# Mutating a nanobody against an archaeal DUF433 protein

Target, an archaeal DUF433 domain-containing protein: MSQVTRRIVRELHDEPHLEGRRITVQFIKEQVEERGLDPRTVADRHDLDVADVYRALTYYHDHPEEMRTIERQQQSAIEKHDHLTTDPDDVRD

Starting nanobody: EVQLVESGGGVVQPGGSLRLSCVASRITSSSKHRAWYRQTPGNQRDWLATIYSGDITIYADSVKGRFTVSRDNAKNTVYLQMNSLRPEDTALYYCRDLRSNYWGQGTLVTVSS

The site comprised helical residues of the target, including Val32, Glu33, Tyr54, Leu57 and His61, and the loop around its Gly36 and Asp38. The nanobody met it with all three complementarity-determining regions (CDRs) and with framework residue Trp47, which lay against target His61. Residues are numbered sequentially along each chain, not by an antibody scheme, and belong to the binder unless assigned to the target. All structures and outcomes here were computed, and none was tested by experiment.

1. In the first trial, the CDR2 mutations p.Tyr52Phe, p.Ser53Arg and p.Gly54Asp made for a worse predicted binder. Tyr52 had packed against target Val32, Pro39 and Leu57 and hydrogen-bonded to target Glu33, while Ser53 bonded to target Asp38 and Gly54 grazed target Arg40. The variant had no reliable pose. Losing both hydroxyls may have mattered, but the starting design was kept without any one mutation being singled out.

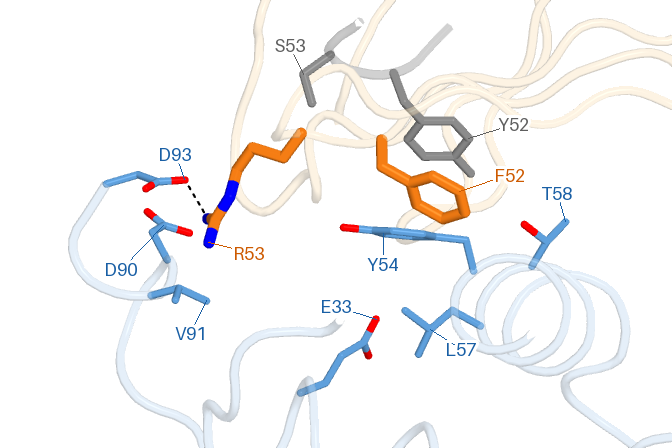
Mutations p.Tyr52Phe and p.Ser53Arg with target Glu33, Tyr54, Leu57 and Thr58; in close-ups, old side chains are gray, new ones orange and target residues blue. Each close-up shows one of several predicted models, with close polar atoms joined by dashes; only those that persist from model to model count as bonds in the text.

2. The likely effect of p.His33Tyr in CDR1, with p.Arg99Asn and p.Asn101Asp in CDR3, was that predicted binding got stronger. His33 had packed against target Val32 and Gly36 and bonded to the backbone of target Leu37. The longer tyrosine kept the Val32 and Leu37 contacts, reached target Glu33 and added a bond to the target's Gly36 backbone. Position 99 stayed peripheral and 101 had no lasting contact, while Trp47 gained target Thr58 and Ile58 gained target Tyr54. Tyrosine was a plausible but unproven cause, and all three mutations were carried forward.

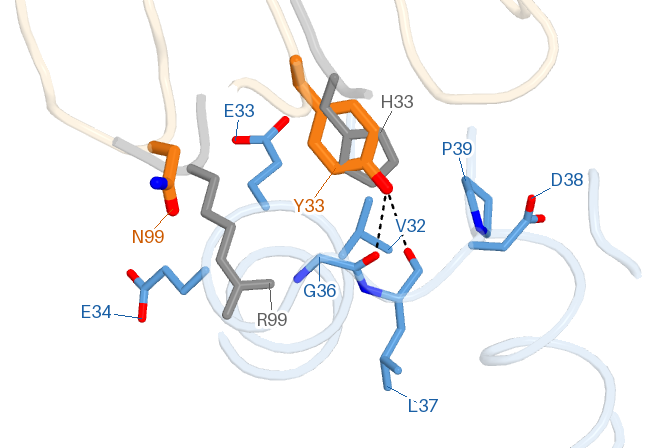
Mutations p.His33Tyr and p.Arg99Asn with target Val32, Glu33, Gly36 and Leu37.

3. Carrying p.Ile56Val in CDR2, the binder was improved in predicted binding relative to the best design so far. Both side chains packed against target Tyr54, so the contacts did not explain the gain. Valine, shorter by one carbon, may have fitted the ring more comfortably. It was retained.

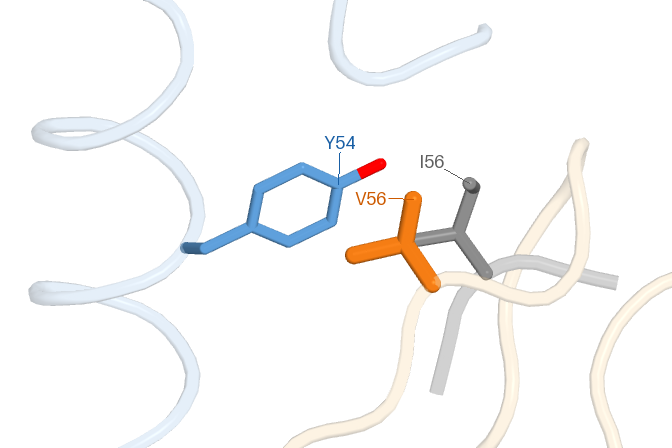
Mutation p.Ile56Val with target Tyr54.

4. Against the target, p.Thr50Gln, p.Ile58Arg and p.Tyr59Leu in CDR2 made for a far worse predicted binder. Thr50 and Tyr59 had only brushed the target, whereas Ile58 rested on its Tyr54, Leu57 and Thr58. A charged arginine may have suited that largely nonpolar patch poorly, though no dependable pose emerged to show it. The trial 3 design stood.

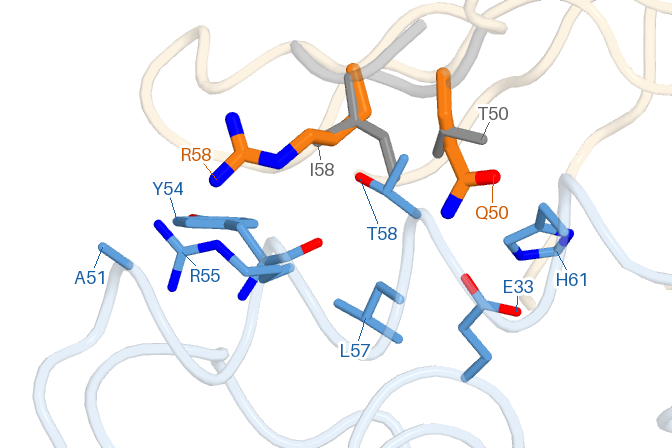
Mutations p.Ile58Arg and p.Thr50Gln, overlaid on the earlier pose, with target Tyr54, Leu57, Thr58 and His61.

5. The effect of p.Arg34Met in CDR1 was that predicted binding got much weaker. Neither residue held a steady contact with the target, yet the pose shifted and Lys32 lost its hydrogen bond to the backbone of target Gly36. Arg34 perhaps acted indirectly by supporting the shape of CDR1, and it was kept.

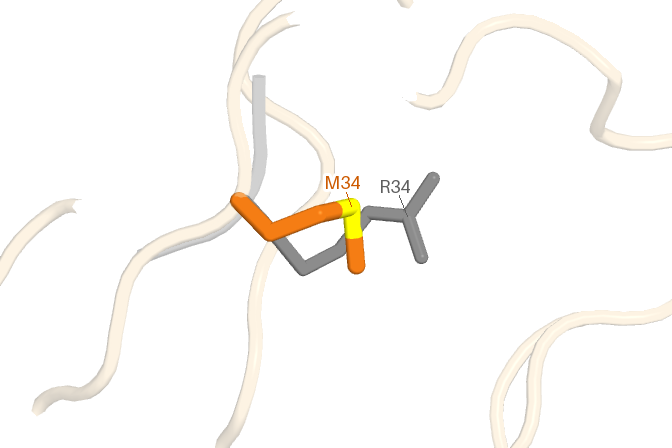
Mutation p.Arg34Met, with the old binder overlaid on the new pose and no target residue near enough to draw.

6. With p.Tyr33Phe, p.Tyr52Lys and p.Tyr59His, the binder was severely impaired in predicted binding. It could not be placed with confidence and was dropped. Phenylalanine lacked the hydroxyl presumably used by Tyr33 to bond to target Leu37. Lysine offered no ring to replace Tyr52 against target Val32, Pro39, Tyr54 and Leu57. Either loss could have contributed.

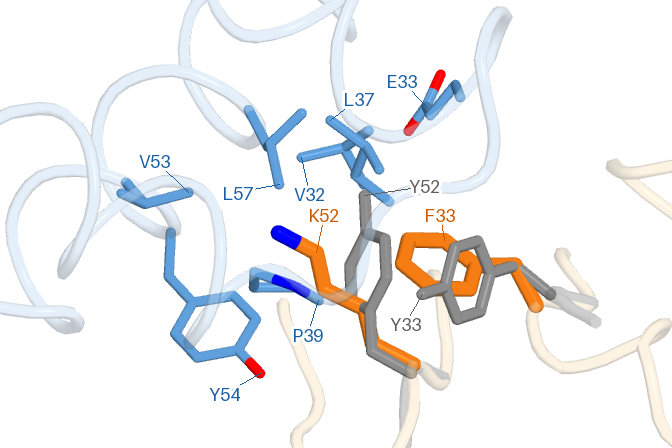
Mutations p.Tyr52Lys and p.Tyr33Phe, overlaid on the earlier pose, with target Val32, Glu33, Leu37 and Leu57.

7. Together, p.Tyr33Trp, p.Ser53Lys and p.Ile58Tyr made for a much poorer predicted binder. All three enlarged residues that already touched the target: Tyr33 at its Val32 and Leu37, Ser53 at its Asp38, and Ile58 along its helix. Crowding was a possible explanation, but the pose was too uncertain to tell, and none was kept.

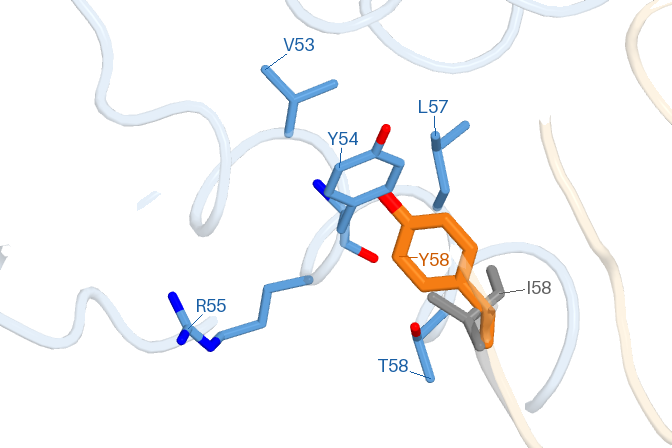
Mutation p.Ile58Tyr, overlaid on the earlier pose, with target Tyr54, Leu57 and Thr58.

8. The likely result of p.Tyr33Arg, p.Ile58His and p.Asn99Asp was far weaker predicted binding. Two packing residues became more polar, and a negative charge appeared where Asn99 had skirted target Glu33 and Glu34. Poorer packing or repulsion may have been responsible. The variant lacked a credible pose and was set aside.

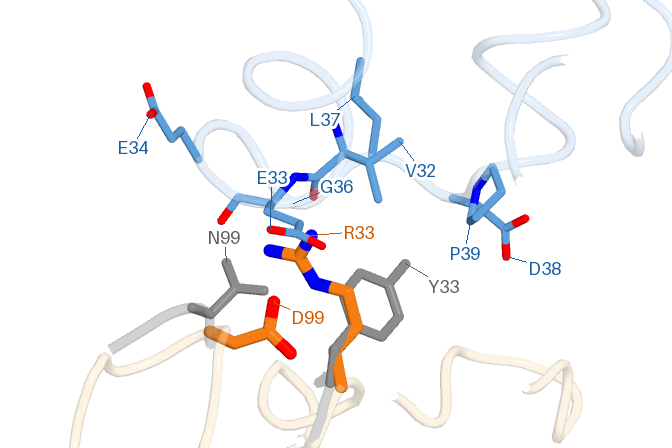
Mutations p.Tyr33Arg and p.Asn99Asp, overlaid on the earlier pose, with target Val32, Glu33, Glu34 and Leu37.

9. Carrying p.Tyr33Ile, p.Val56Leu and p.Asn99Trp, the binder was greatly impaired in predicted binding. Ile33 hardly reached target Val32 and made no bond to target Leu37, and Lys32 lost its bond to target Gly36. Leu56 still met target Tyr54, and Trp99 gained packing against target Arg35 and Gly36. That new contact apparently could not offset the other changes, and the variant was rejected.

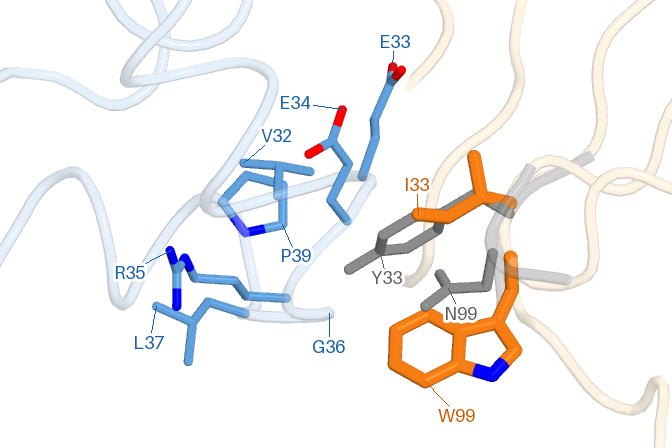
Mutations p.Tyr33Ile and p.Asn99Trp with target Val32, Arg35, Gly36 and Leu37.

10. Against the target, p.Thr57Ala in CDR2 made for an essentially unchanged predicted binder. Although its neighbours Val56 and Ile58 both touched the target, neither threonine nor alanine did so consistently, which probably explained the tolerance. The trial 3 design remained the best design so far.

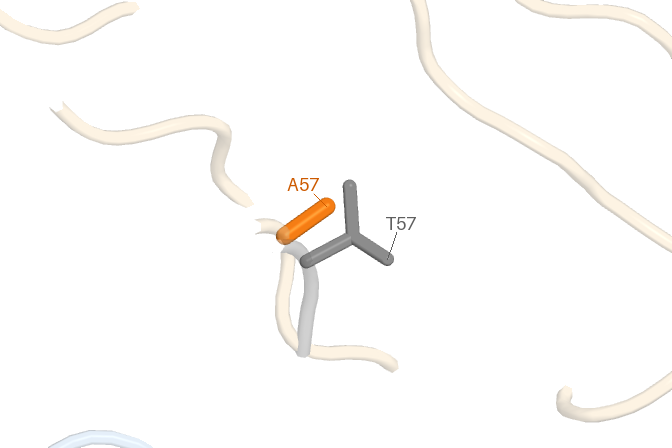
Mutation p.Thr57Ala, with no target residue near enough to draw.

11. The effect of p.Lys32Ser, p.Tyr52Trp and p.Leu98Lys was that predicted binding got much weaker. Lys32 had bonded to target Gly36, and both Tyr52 and Leu98 had touched target Glu33. Tryptophan preserved aromatic character but changed the ring's shape and removed the hydroxyl, a possible cause. No trustworthy pose resulted, and the set was discarded.

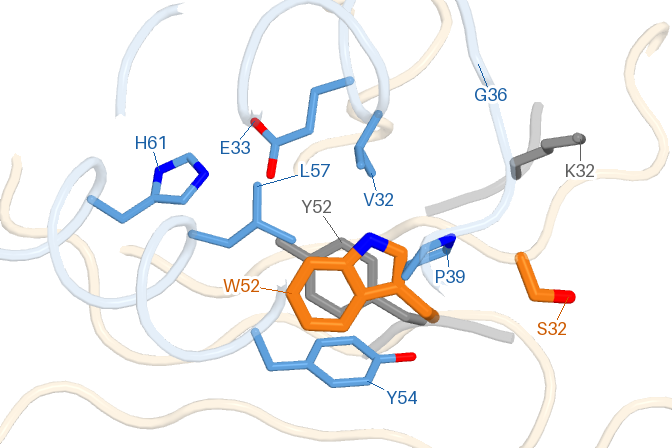
Mutations p.Tyr52Trp and p.Lys32Ser, overlaid on the earlier pose, with target Val32, Glu33, Gly36 and Leu57.

12. With p.Tyr33Lys, p.Thr50Tyr and p.Tyr52Phe, the binder was severely impaired in predicted binding. Phe52 could not reproduce the hydroxyl bond to target Glu33, Lys33 gave up the ring beside target Val32, and Tyr50 added bulk near target His61. Without a settled pose, these effects could not be weighed. None was adopted.

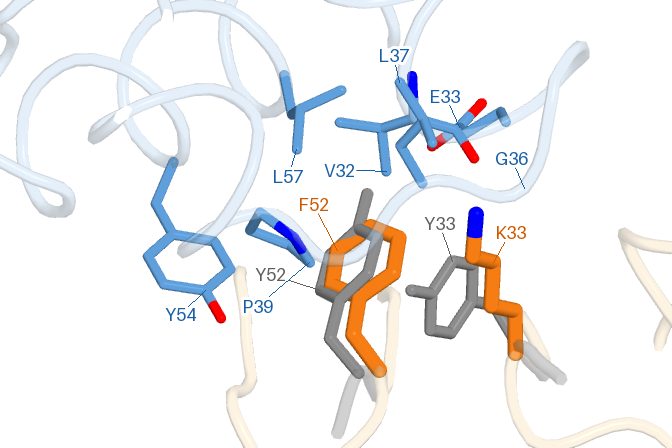
Mutations p.Tyr52Phe and p.Tyr33Lys, overlaid on the earlier pose, with target Val32, Glu33, Leu37 and Leu57.

13. Combined, p.Tyr33His, p.Ser53Tyr and p.Leu98Phe made for a worse predicted binder. His33 still packed against target Val32 but bonded to that residue's backbone instead of target Leu37. Tyr53 replaced the hydrogen bond to target Asp38 with packing, and Phe98 touched target His61 as well as Glu33. Extra packing seemed a poor substitute for the original bonds, and the variant was not retained.

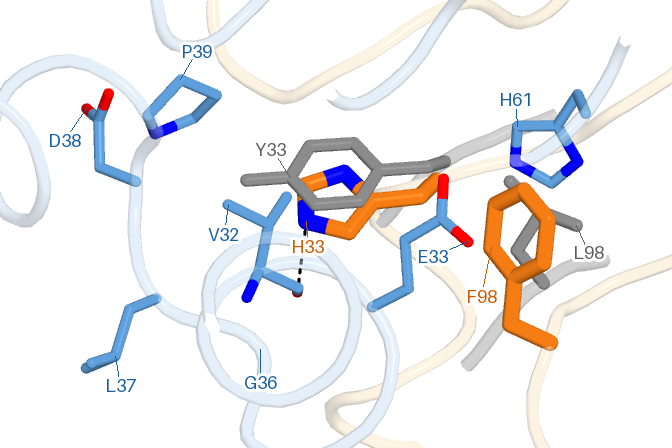
Mutations p.Tyr33His and p.Leu98Phe with target Val32, Glu33, Leu37 and His61.

14. The likely result of p.Ser31Asn, p.Tyr33His and p.Ile58Val was far weaker predicted binding. Ser31 in CDR1 had made no steady contact. Histidine had permitted a pose in earlier designs, but here none was convincing, so shortening Ile58 against target Tyr54, Leu57 and Thr58 may have contributed. The trial 3 design again stood.

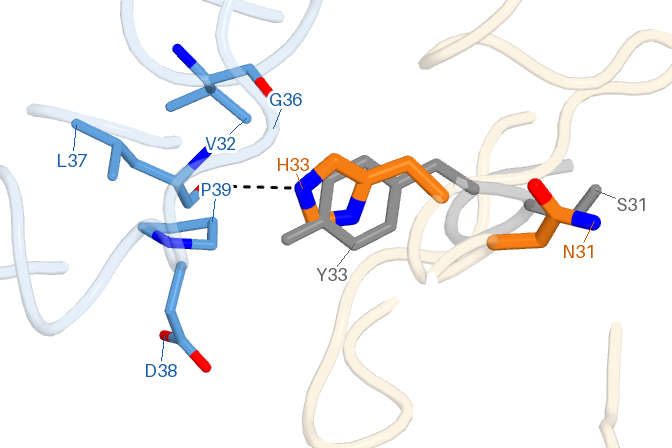
Mutations p.Tyr33His and p.Ser31Asn with target Val32, Gly36 and Leu37.

15. Carrying p.Ser53Gly alone, the binder was greatly impaired in predicted binding. Glycine removed the small hydroxyl suited to bonding with target Asp38 and may also have loosened CDR2. No reliable pose remained. This single mutation showed that the prediction depended on Ser53, which was kept.

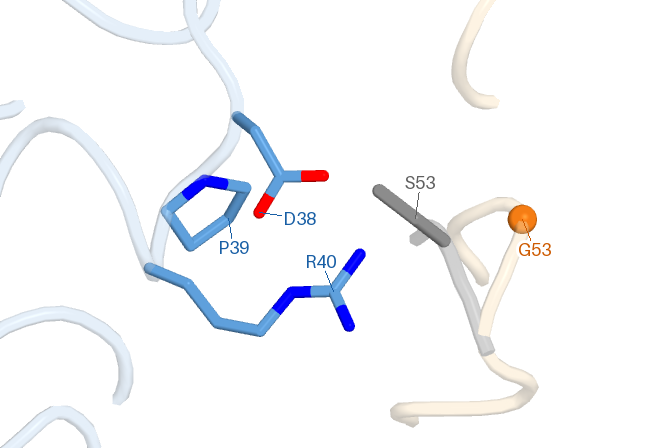
Mutation p.Ser53Gly, overlaid on the earlier pose, with target Asp38, Pro39 and Arg40.

16. Against the target, p.Ser31Thr, p.Thr57Ala and p.Leu98Ser made for a better predicted binder. None of the new residues held a steady contact, and Leu98's packing against target Glu33 disappeared. Lys32 also lost its bond to target Gly36, and Tyr33 its contacts with target Val32 and Leu37, so the contacts did not account for the gain. Since p.Thr57Ala alone had been neutral, the other mutations or the combination were probably responsible. All three were retained.

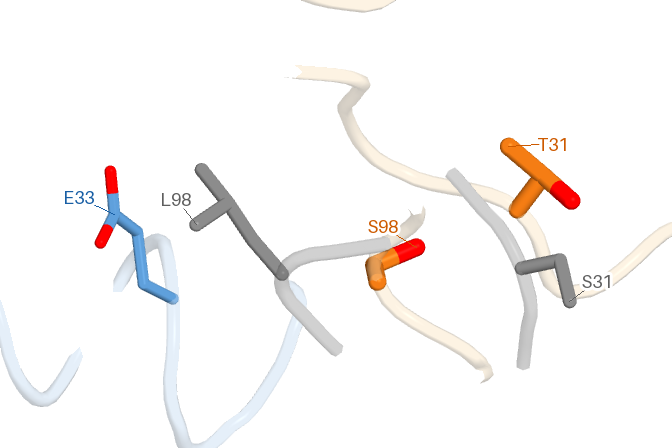
Mutations p.Leu98Ser and p.Ser31Thr with target Glu33.

The trial 16 design was the best overall, carrying p.Ser31Thr, p.His33Tyr, p.Ile56Val, p.Thr57Ala, p.Leu98Ser, p.Arg99Asn and p.Asn101Asp. It was predicted to bind far better than the starting nanobody, although its modelled interface was only moderately certain.

Final nanobody: EVQLVESGGGVVQPGGSLRLSCVASRITSSTKYRAWYRQTPGNQRDWLATIYSGDVAIYADSVKGRFTVSRDNAKNTVYLQMNSLRPEDTALYYCRDSNSDYWGQGTLVTVSS

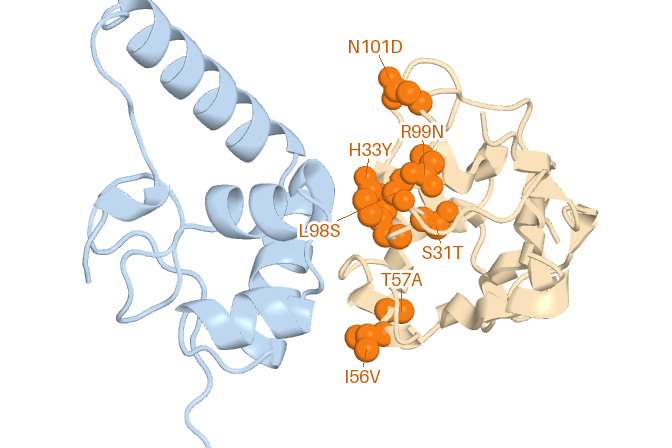
The final complex, with the target pale blue, the binder pale orange and side chains that differ from the start as orange spheres.

The predictions favored an interface centred on CDR2. Small, polar Ser53 bonded to target Asp38, while Tyr52 supplied a ring against target Val32, Tyr54 and Leu57 and a hydroxyl for target Glu33. Branched nonpolar side chains covered the target's helix, Val56 at its Tyr54 and Ile58 at its Tyr54, Leu57 and Thr58. Framework Trp47 extended the packing to target Thr58, His61 and Asp62, and Asp61 made a backbone hydrogen bond to target Asp62 despite their like charges. In CDR1, the favored Tyr33 finished against target Glu33, with Lys32 against target Gly36. Position 98 did not need a large side chain.

The clearest changes to avoid were glycine at 53 and methionine at 34, each strongly unfavorable in prediction on its own. Replacing Tyr33, Tyr52 or Ile58, or enlarging Ser53, was also disfavored, although those changes were tried only in combinations.